A phenylalanine on a helix of ribosome-binding factor A from Spirochaetota stood out at this site, where several side chains of a 68-residue minibinder gathered around it. All structures and binding effects described here were computed, and none was measured in an experiment.

Target sequence: MPQSNVNPRKLRLAEAILHIVQSAIIFEVEHKDIHKTTFINRVEISDDKKYAKIFVVPGSSDIAKIENEIDALNKISGFFRKKIASEVKVRVVPELKFVFDAGYIKAESVLKTLNNLNNEDNPQ

Starting binder: SEREELDEIFGEFIERIKSHPDLDAEELRELFDRAVRRLERIPPPESRLYRFYRRNLRIALEEVQRRR

Predicted starting complex, target first:
């Protein structure tokens, strides 16, 4: 078989997290700031599998609504981690960080603000 | 808007499968196929969003089938 640069266990974990989180948003989450059709575009797992970045497709071009939704998703990350723990066999469930997916934003000012949120550890 | 129309199609599918737990696999597939055809009536420029709605319809179908 050709050698792949992609870790298959990482890919399966990312796919499982995407499906579990997306399903939970559809069927289980009840939150005023989280839209039922909020979509997960992709999940990136760190090499040590301690962190998962979850890329969210915003349902609105309203910056306040986008910020509120991302904040709400991050605040309930424990709920998602419990579901992952129950459905996936891993030693440690990754810490989750929900971020916007910039490729689905039309407004320049909204894009600039959301990009700052994605780079929170650089407060300039 | 196109996003609202896509949300409506998706929401109607979700509501239907939640409120009819007795649907068999063939009936669920028919509902899924109907929802996909309704999505296909909505032309670009929102084609990138279309793929998310189609994928998430499939995720929802699979989850309902898993729970049964």

That residue, target F27, met both helix 1 and helix 3 of the binder. Helix 1 also lay against the target's T37 loop, while helix 3 crossed the strand carrying F39 and reached Y104. Each candidate was compared with the parent sequence, the best design up to that point. Swaps always refer to binder residues.

## Candidate 1

R48→Q/L49→I/N56→I, all in helix 3, gave a large predicted loss. Hydrogen bonds to the target's G103 backbone and Q22 disappeared, and binder I49 only grazed target Y104. Three contacts elsewhere also went, so the cost could not be assigned to one swap.

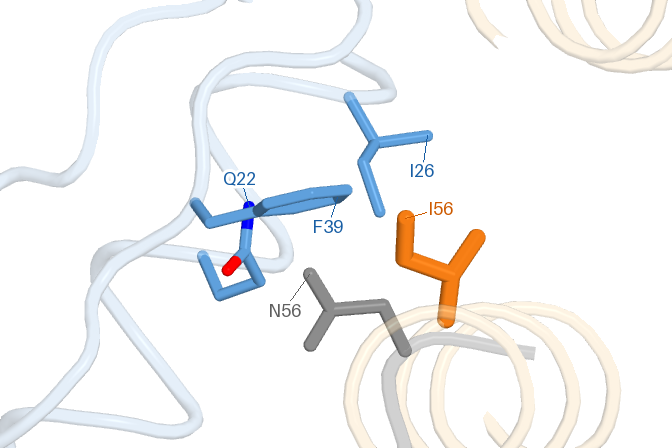
N56→I near target Q22, I26 and F39, with the old side chain gray, the new one orange and target residues blue. Here and below, any dashes link polar atoms that lie close in one sampled model; only those that persist from model to model count as bonds in the text.

## Candidate 2

R48→L left predicted binding about unchanged and was not kept. Leucine stayed against target Y104 without arginine's hydrogen bond to the G103 backbone, suggesting that this bond was dispensable.

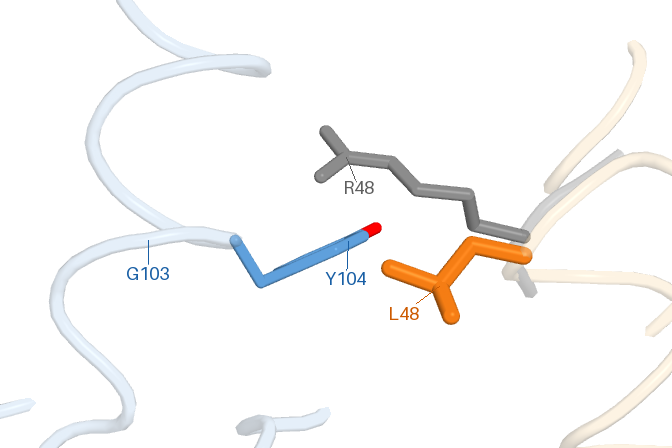
R48→L with target G103 and Y104.

## Candidate 3

Q65→L ranked level with the parent sequence, which stayed in place. Neither side chain at this helix 3 position made lasting contact with the target.

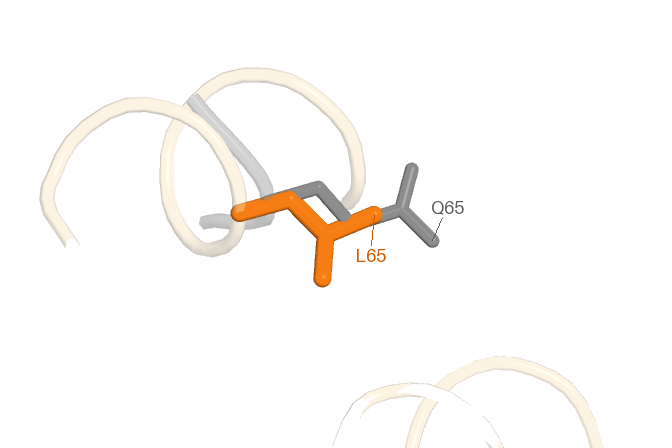
Q65→L, with no target residue close enough to draw.

## Candidate 4

D7→A/F52→Y was predicted to bind much more weakly. In helix 1, alanine gave up aspartate's hydrogen bond and packing with target T37. In helix 3, tyrosine kept target F39 and N41 but lost V57 and Y104. A new hydrogen bond from binder K18 to the target's I26 backbone evidently did not compensate.

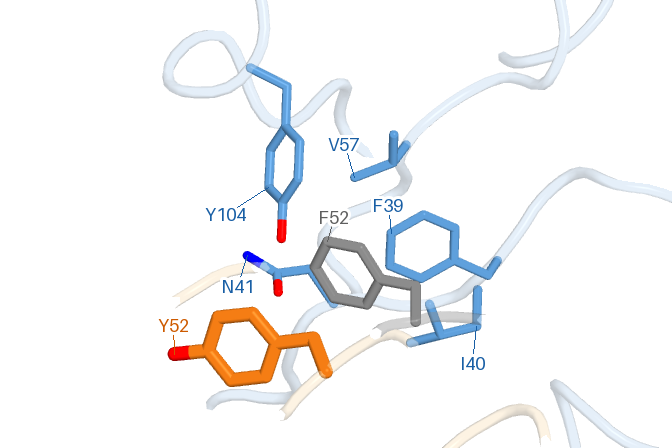
F52→Y among target F39, I40, N41, V57 and Y104.

## Candidate 5

D7→F/F10→M/L49→M ranked far lower. The original residues had touched target T37, I26 and Y104. The variant could not be placed reliably, leaving no contacts to explain the drop.

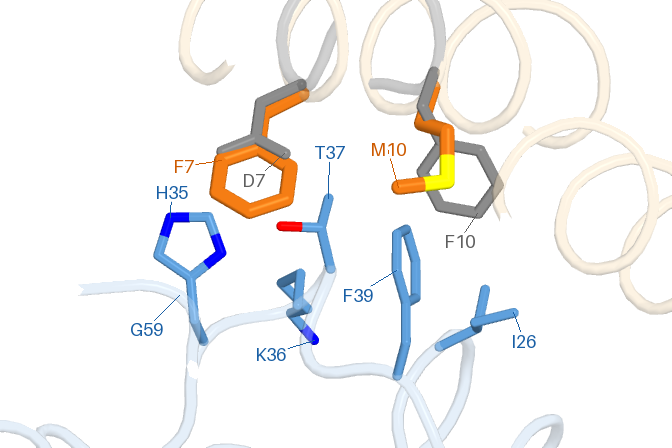
D7→F/F10→M laid onto the earlier design's pose, near target I26, K36, T37 and F39.

## Candidate 6

For D7→E, the predicted effect was strongly negative. Glutamate kept the charge but lost the hydrogen bond to target T37 and hardly reached that residue. Its extra methylene probably put the carboxylate out of position.

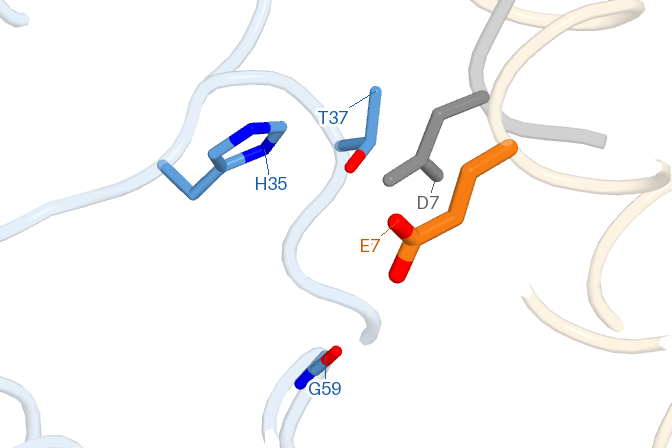
D7→E with target H35, T37 and G59.

## Candidate 7

A60→K/E62→R/R67→K was expected to reduce affinity sharply. In the parent's helix 3, A60 sat against target F27, E62 brushed H19 and R67 formed a salt bridge with E28. The new binding geometry was uncertain, though a long, charged lysine may have fitted poorly in alanine's space.

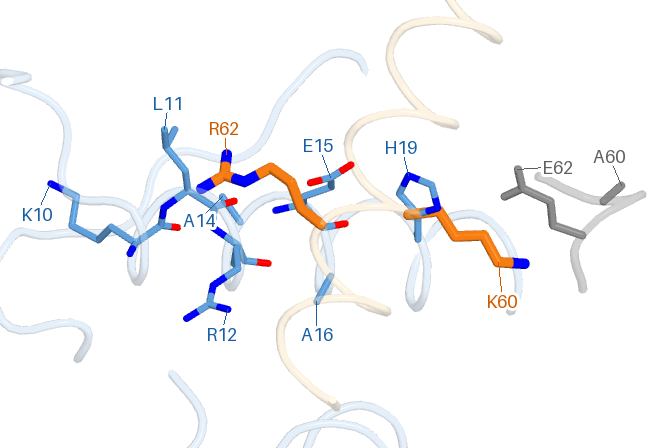
A60→K/E62→R laid onto the earlier design's pose, near target R12, E15 and H19.

## Candidate 8

R51→K/Y53→F/R55→S produced a large predicted loss. Binder position 51 had no stable contact either way, and the ring at 53 moved from target F39 to T37. Serine, probably too short, lost arginine's hydrogen bond to the target's I40 backbone.

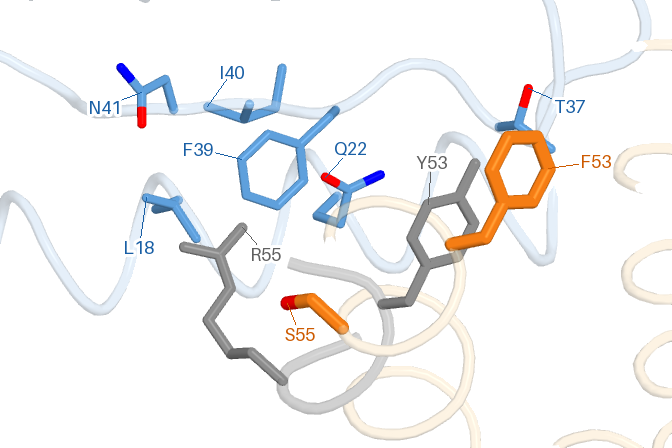
Y53→F/R55→S near target Q22, T37, F39 and I40.

## Candidate 9

I59→T/E63→Q ranked well below the parent sequence. Binder I59 had covered target H19, Q22 and S23, and E63 had rested on F27. Smaller, polar threonine may have filled that surface poorly, but no dependable pose emerged to support this.

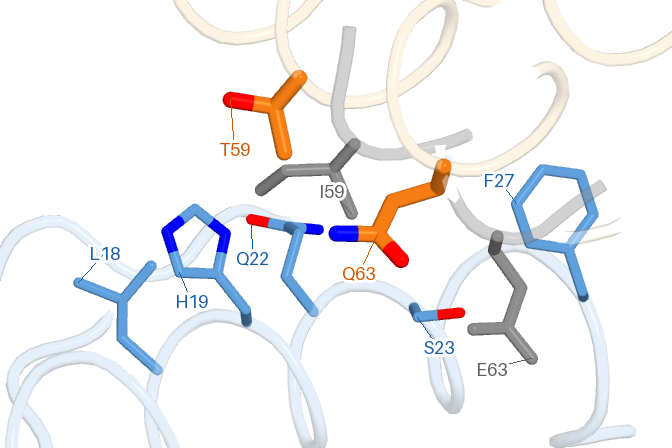
I59→T/E63→Q near target H19, Q22, S23 and F27.

## Candidate 10

Y53→D was predicted to bind far more weakly, and its placement was unresolved. Tyrosine had lain against target F39. Putting a charge beside that ring may have been costly, as may aspartate's low helix propensity.

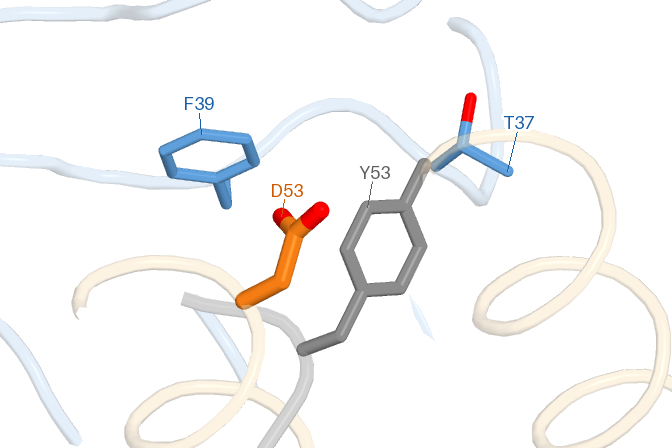
Y53→D with target T37 and F39.

## Candidate 11

G11→L gave a predicted gain and became the parent sequence. Glycine had offered no lasting contact, whereas leucine reached from helix 1 to target T37. The added nonpolar contact likely helped, and replacing glycine may also have steadied the helix.

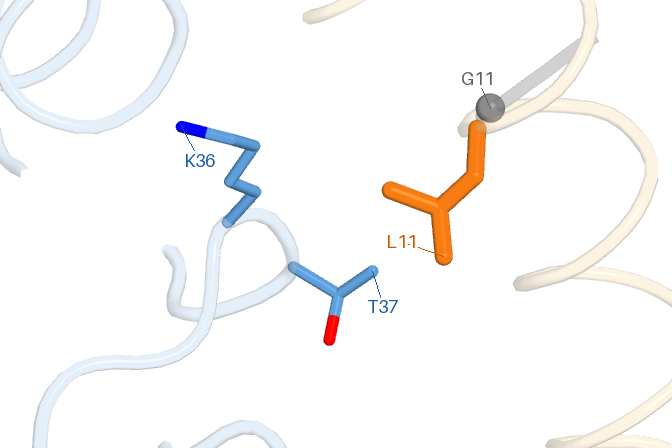
G11→L with target K36 and T37.

## Candidate 12

F52→R/N56→M ranked higher, and both swaps were carried forward. Arginine kept target F39 but gave up N41 and V57, while methionine kept F39 without asparagine's hydrogen bond to Q22. Those local losses did not explain the result.

Changes elsewhere may have mattered more. Binder R3 gained a hydrogen bond to the target's G59 backbone, I14 reached F27 and R55 reached F39, although binder Y53 left F39.

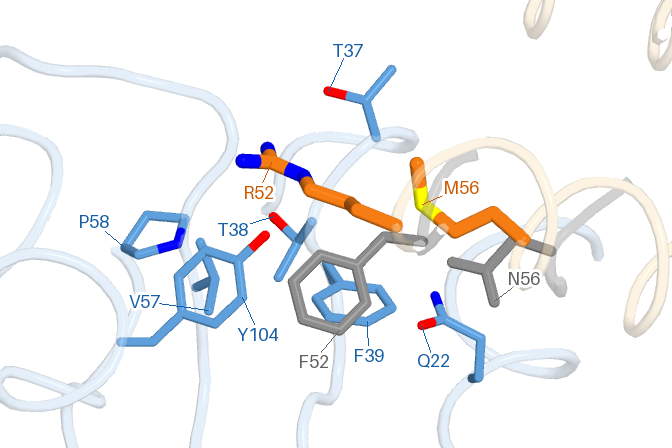
F52→R/N56→M near target Q22, T37, F39 and V57.

## Candidate 13

K18→Q/R48→L/E63→Y was expected to enhance affinity and became the new parent sequence. Glutamine in helix 1 stayed on target F27. Leucine retained a backbone hydrogen bond and packing with target Y104 and contact with L111, adding A107 and E108.

Binder E63 had sat near the like charge of target E28. Tyrosine hydrogen-bonded to E28 instead, while still covering S23 and F27. Binder R66 lost its salt bridge to target E87. Relief of repulsion was a plausible source of the gain, especially as R48→L had been neutral in an earlier background, but the tyrosine was never tested alone.

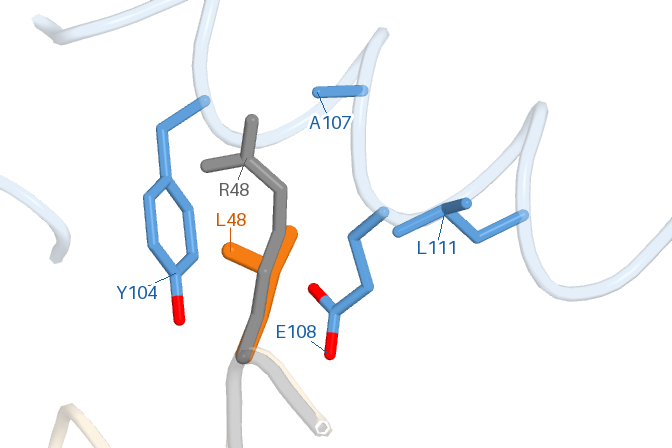
R48→L with target Y104, A107, E108 and L111.

## Candidate 14

With R52→K/R55→N/Y63→N, the predicted effect was strongly negative. Lysine preserved the contact with target F39. Asparagine at 55 lost arginine's packing against target L18 and F39 and its hydrogen bonds to the I40 and N41 backbone. Asparagine at 63 bonded to target S23 but no longer reached E28. Both shortened side chains were plausible causes.

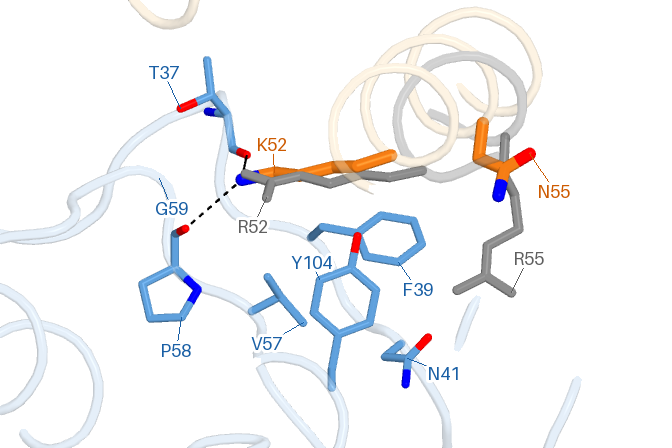
R52→K/R55→N near target T37, F39, N41 and V57.

## Candidate 15

I14→A/M56→F ranked far lower. Alanine kept target F27 but lost I26, and phenylalanine lay against I26 and T37 rather than methionine's partners, Q22 and F39. The binder shifted, gaining hydrogen bonds but pulling its F10 off target I26 and T37 and its Y63 off S23. The changed side-chain volumes may have spoiled the fit.

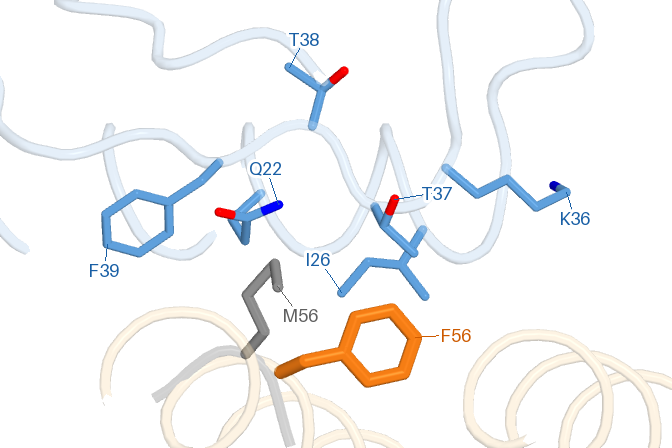
M56→F near target Q22, I26, T37 and F39.

## Candidate 16

R3→L/A60→K brought a large predicted loss, with no trustworthy model of the complex. Leucine could not supply arginine's side-chain hydrogen bond to the target's G59 backbone. Lysine again replaced the alanine facing target F27, as in candidate 7, consistent with crowding there but not isolating it.

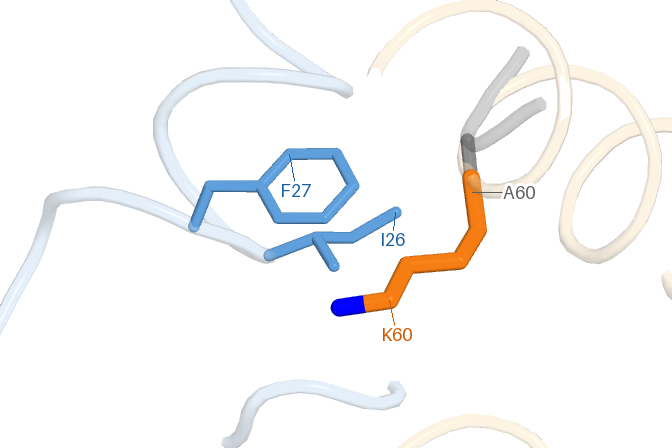
A60→K with target I26 and F27.

## Candidate 17

R3→A/L48→W/I59→L was predicted to bind more weakly. Alanine lost target G59, and leucine at 59 lost S23. Tryptophan kept target Y104 but lay toward F39 and V57, giving up the backbone hydrogen bond and A107, E108 and L111. New contacts from binder R52 and M56 to target T37 apparently fell short of replacing these.

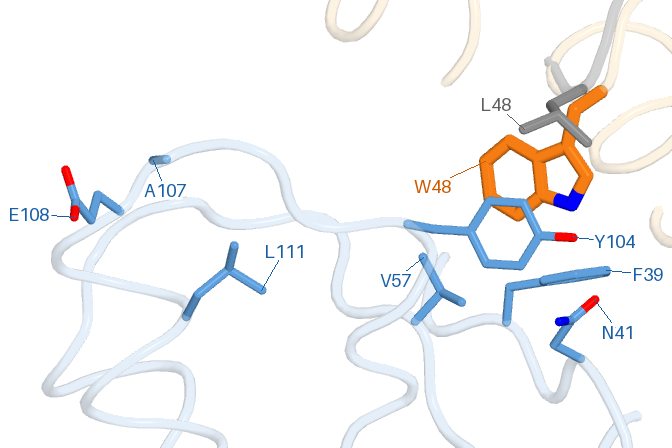
L48→W near target F39, V57, Y104 and L111.

## Candidate 18

R3→Y/L49→Y/I59→L was expected to reduce affinity greatly. The bond to target G59 and the contact with S23 were lost again, and binder L48 no longer rested against target Y104. Tyrosine at 49 engaged target E108 and K112, where leucine had only skimmed Y104 and E108, and binder E2 formed a salt bridge with K112. These peripheral additions seemed a poor trade.

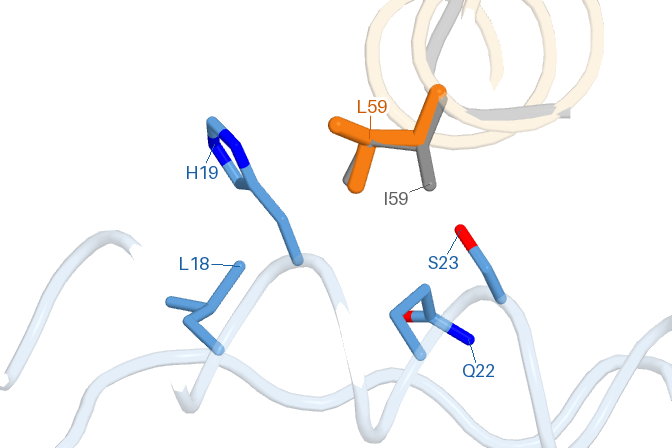
I59→L with target L18, H19, Q22 and S23.

## The final design

Candidate 13 was the best overall, ranking far above the start with a confidently predicted interface. It carried G11→L/K18→Q/R48→L/F52→R/N56→M/E63→Y.

Final binder: SEREELDEIFLEFIERIQSHPDLDAEELRELFDRAVRRLERIPPPESLLYRRYRRMLRIALEYVQRRR

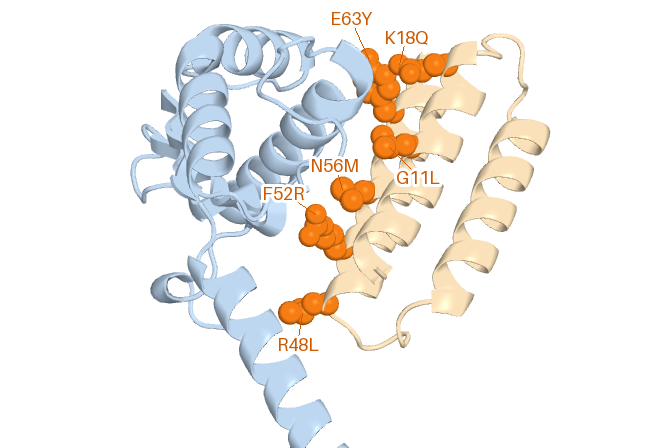
The whole final complex, with the target pale blue, the binder pale orange and side chains that differ from the start as orange spheres.

## What the target wants

The predictions favored mostly nonpolar cover for target I26 and F27, supplied by binder F10, I14, I17, a small A60 and V64. At the T37 loop they favored leucine over glycine at binder position 11, and aspartate over glutamate at 7. Long, flexible R52, R55 and M56 suited target F39, and arginines at 3 and 55 reached the target backbone. Binder I59 fitted target H19, Q22 and S23, L48 the helix around Y104, and neutral, hydrogen-bonding Y63 the surface beside E28.

The clearest things to avoid were glutamate at binder position 7 and aspartate at 53, each tested alone. Combined swaps also argued, less directly, against shortening R55, replacing R3 or I59, placing lysine at 60, or putting bulky rings at 48 or 56.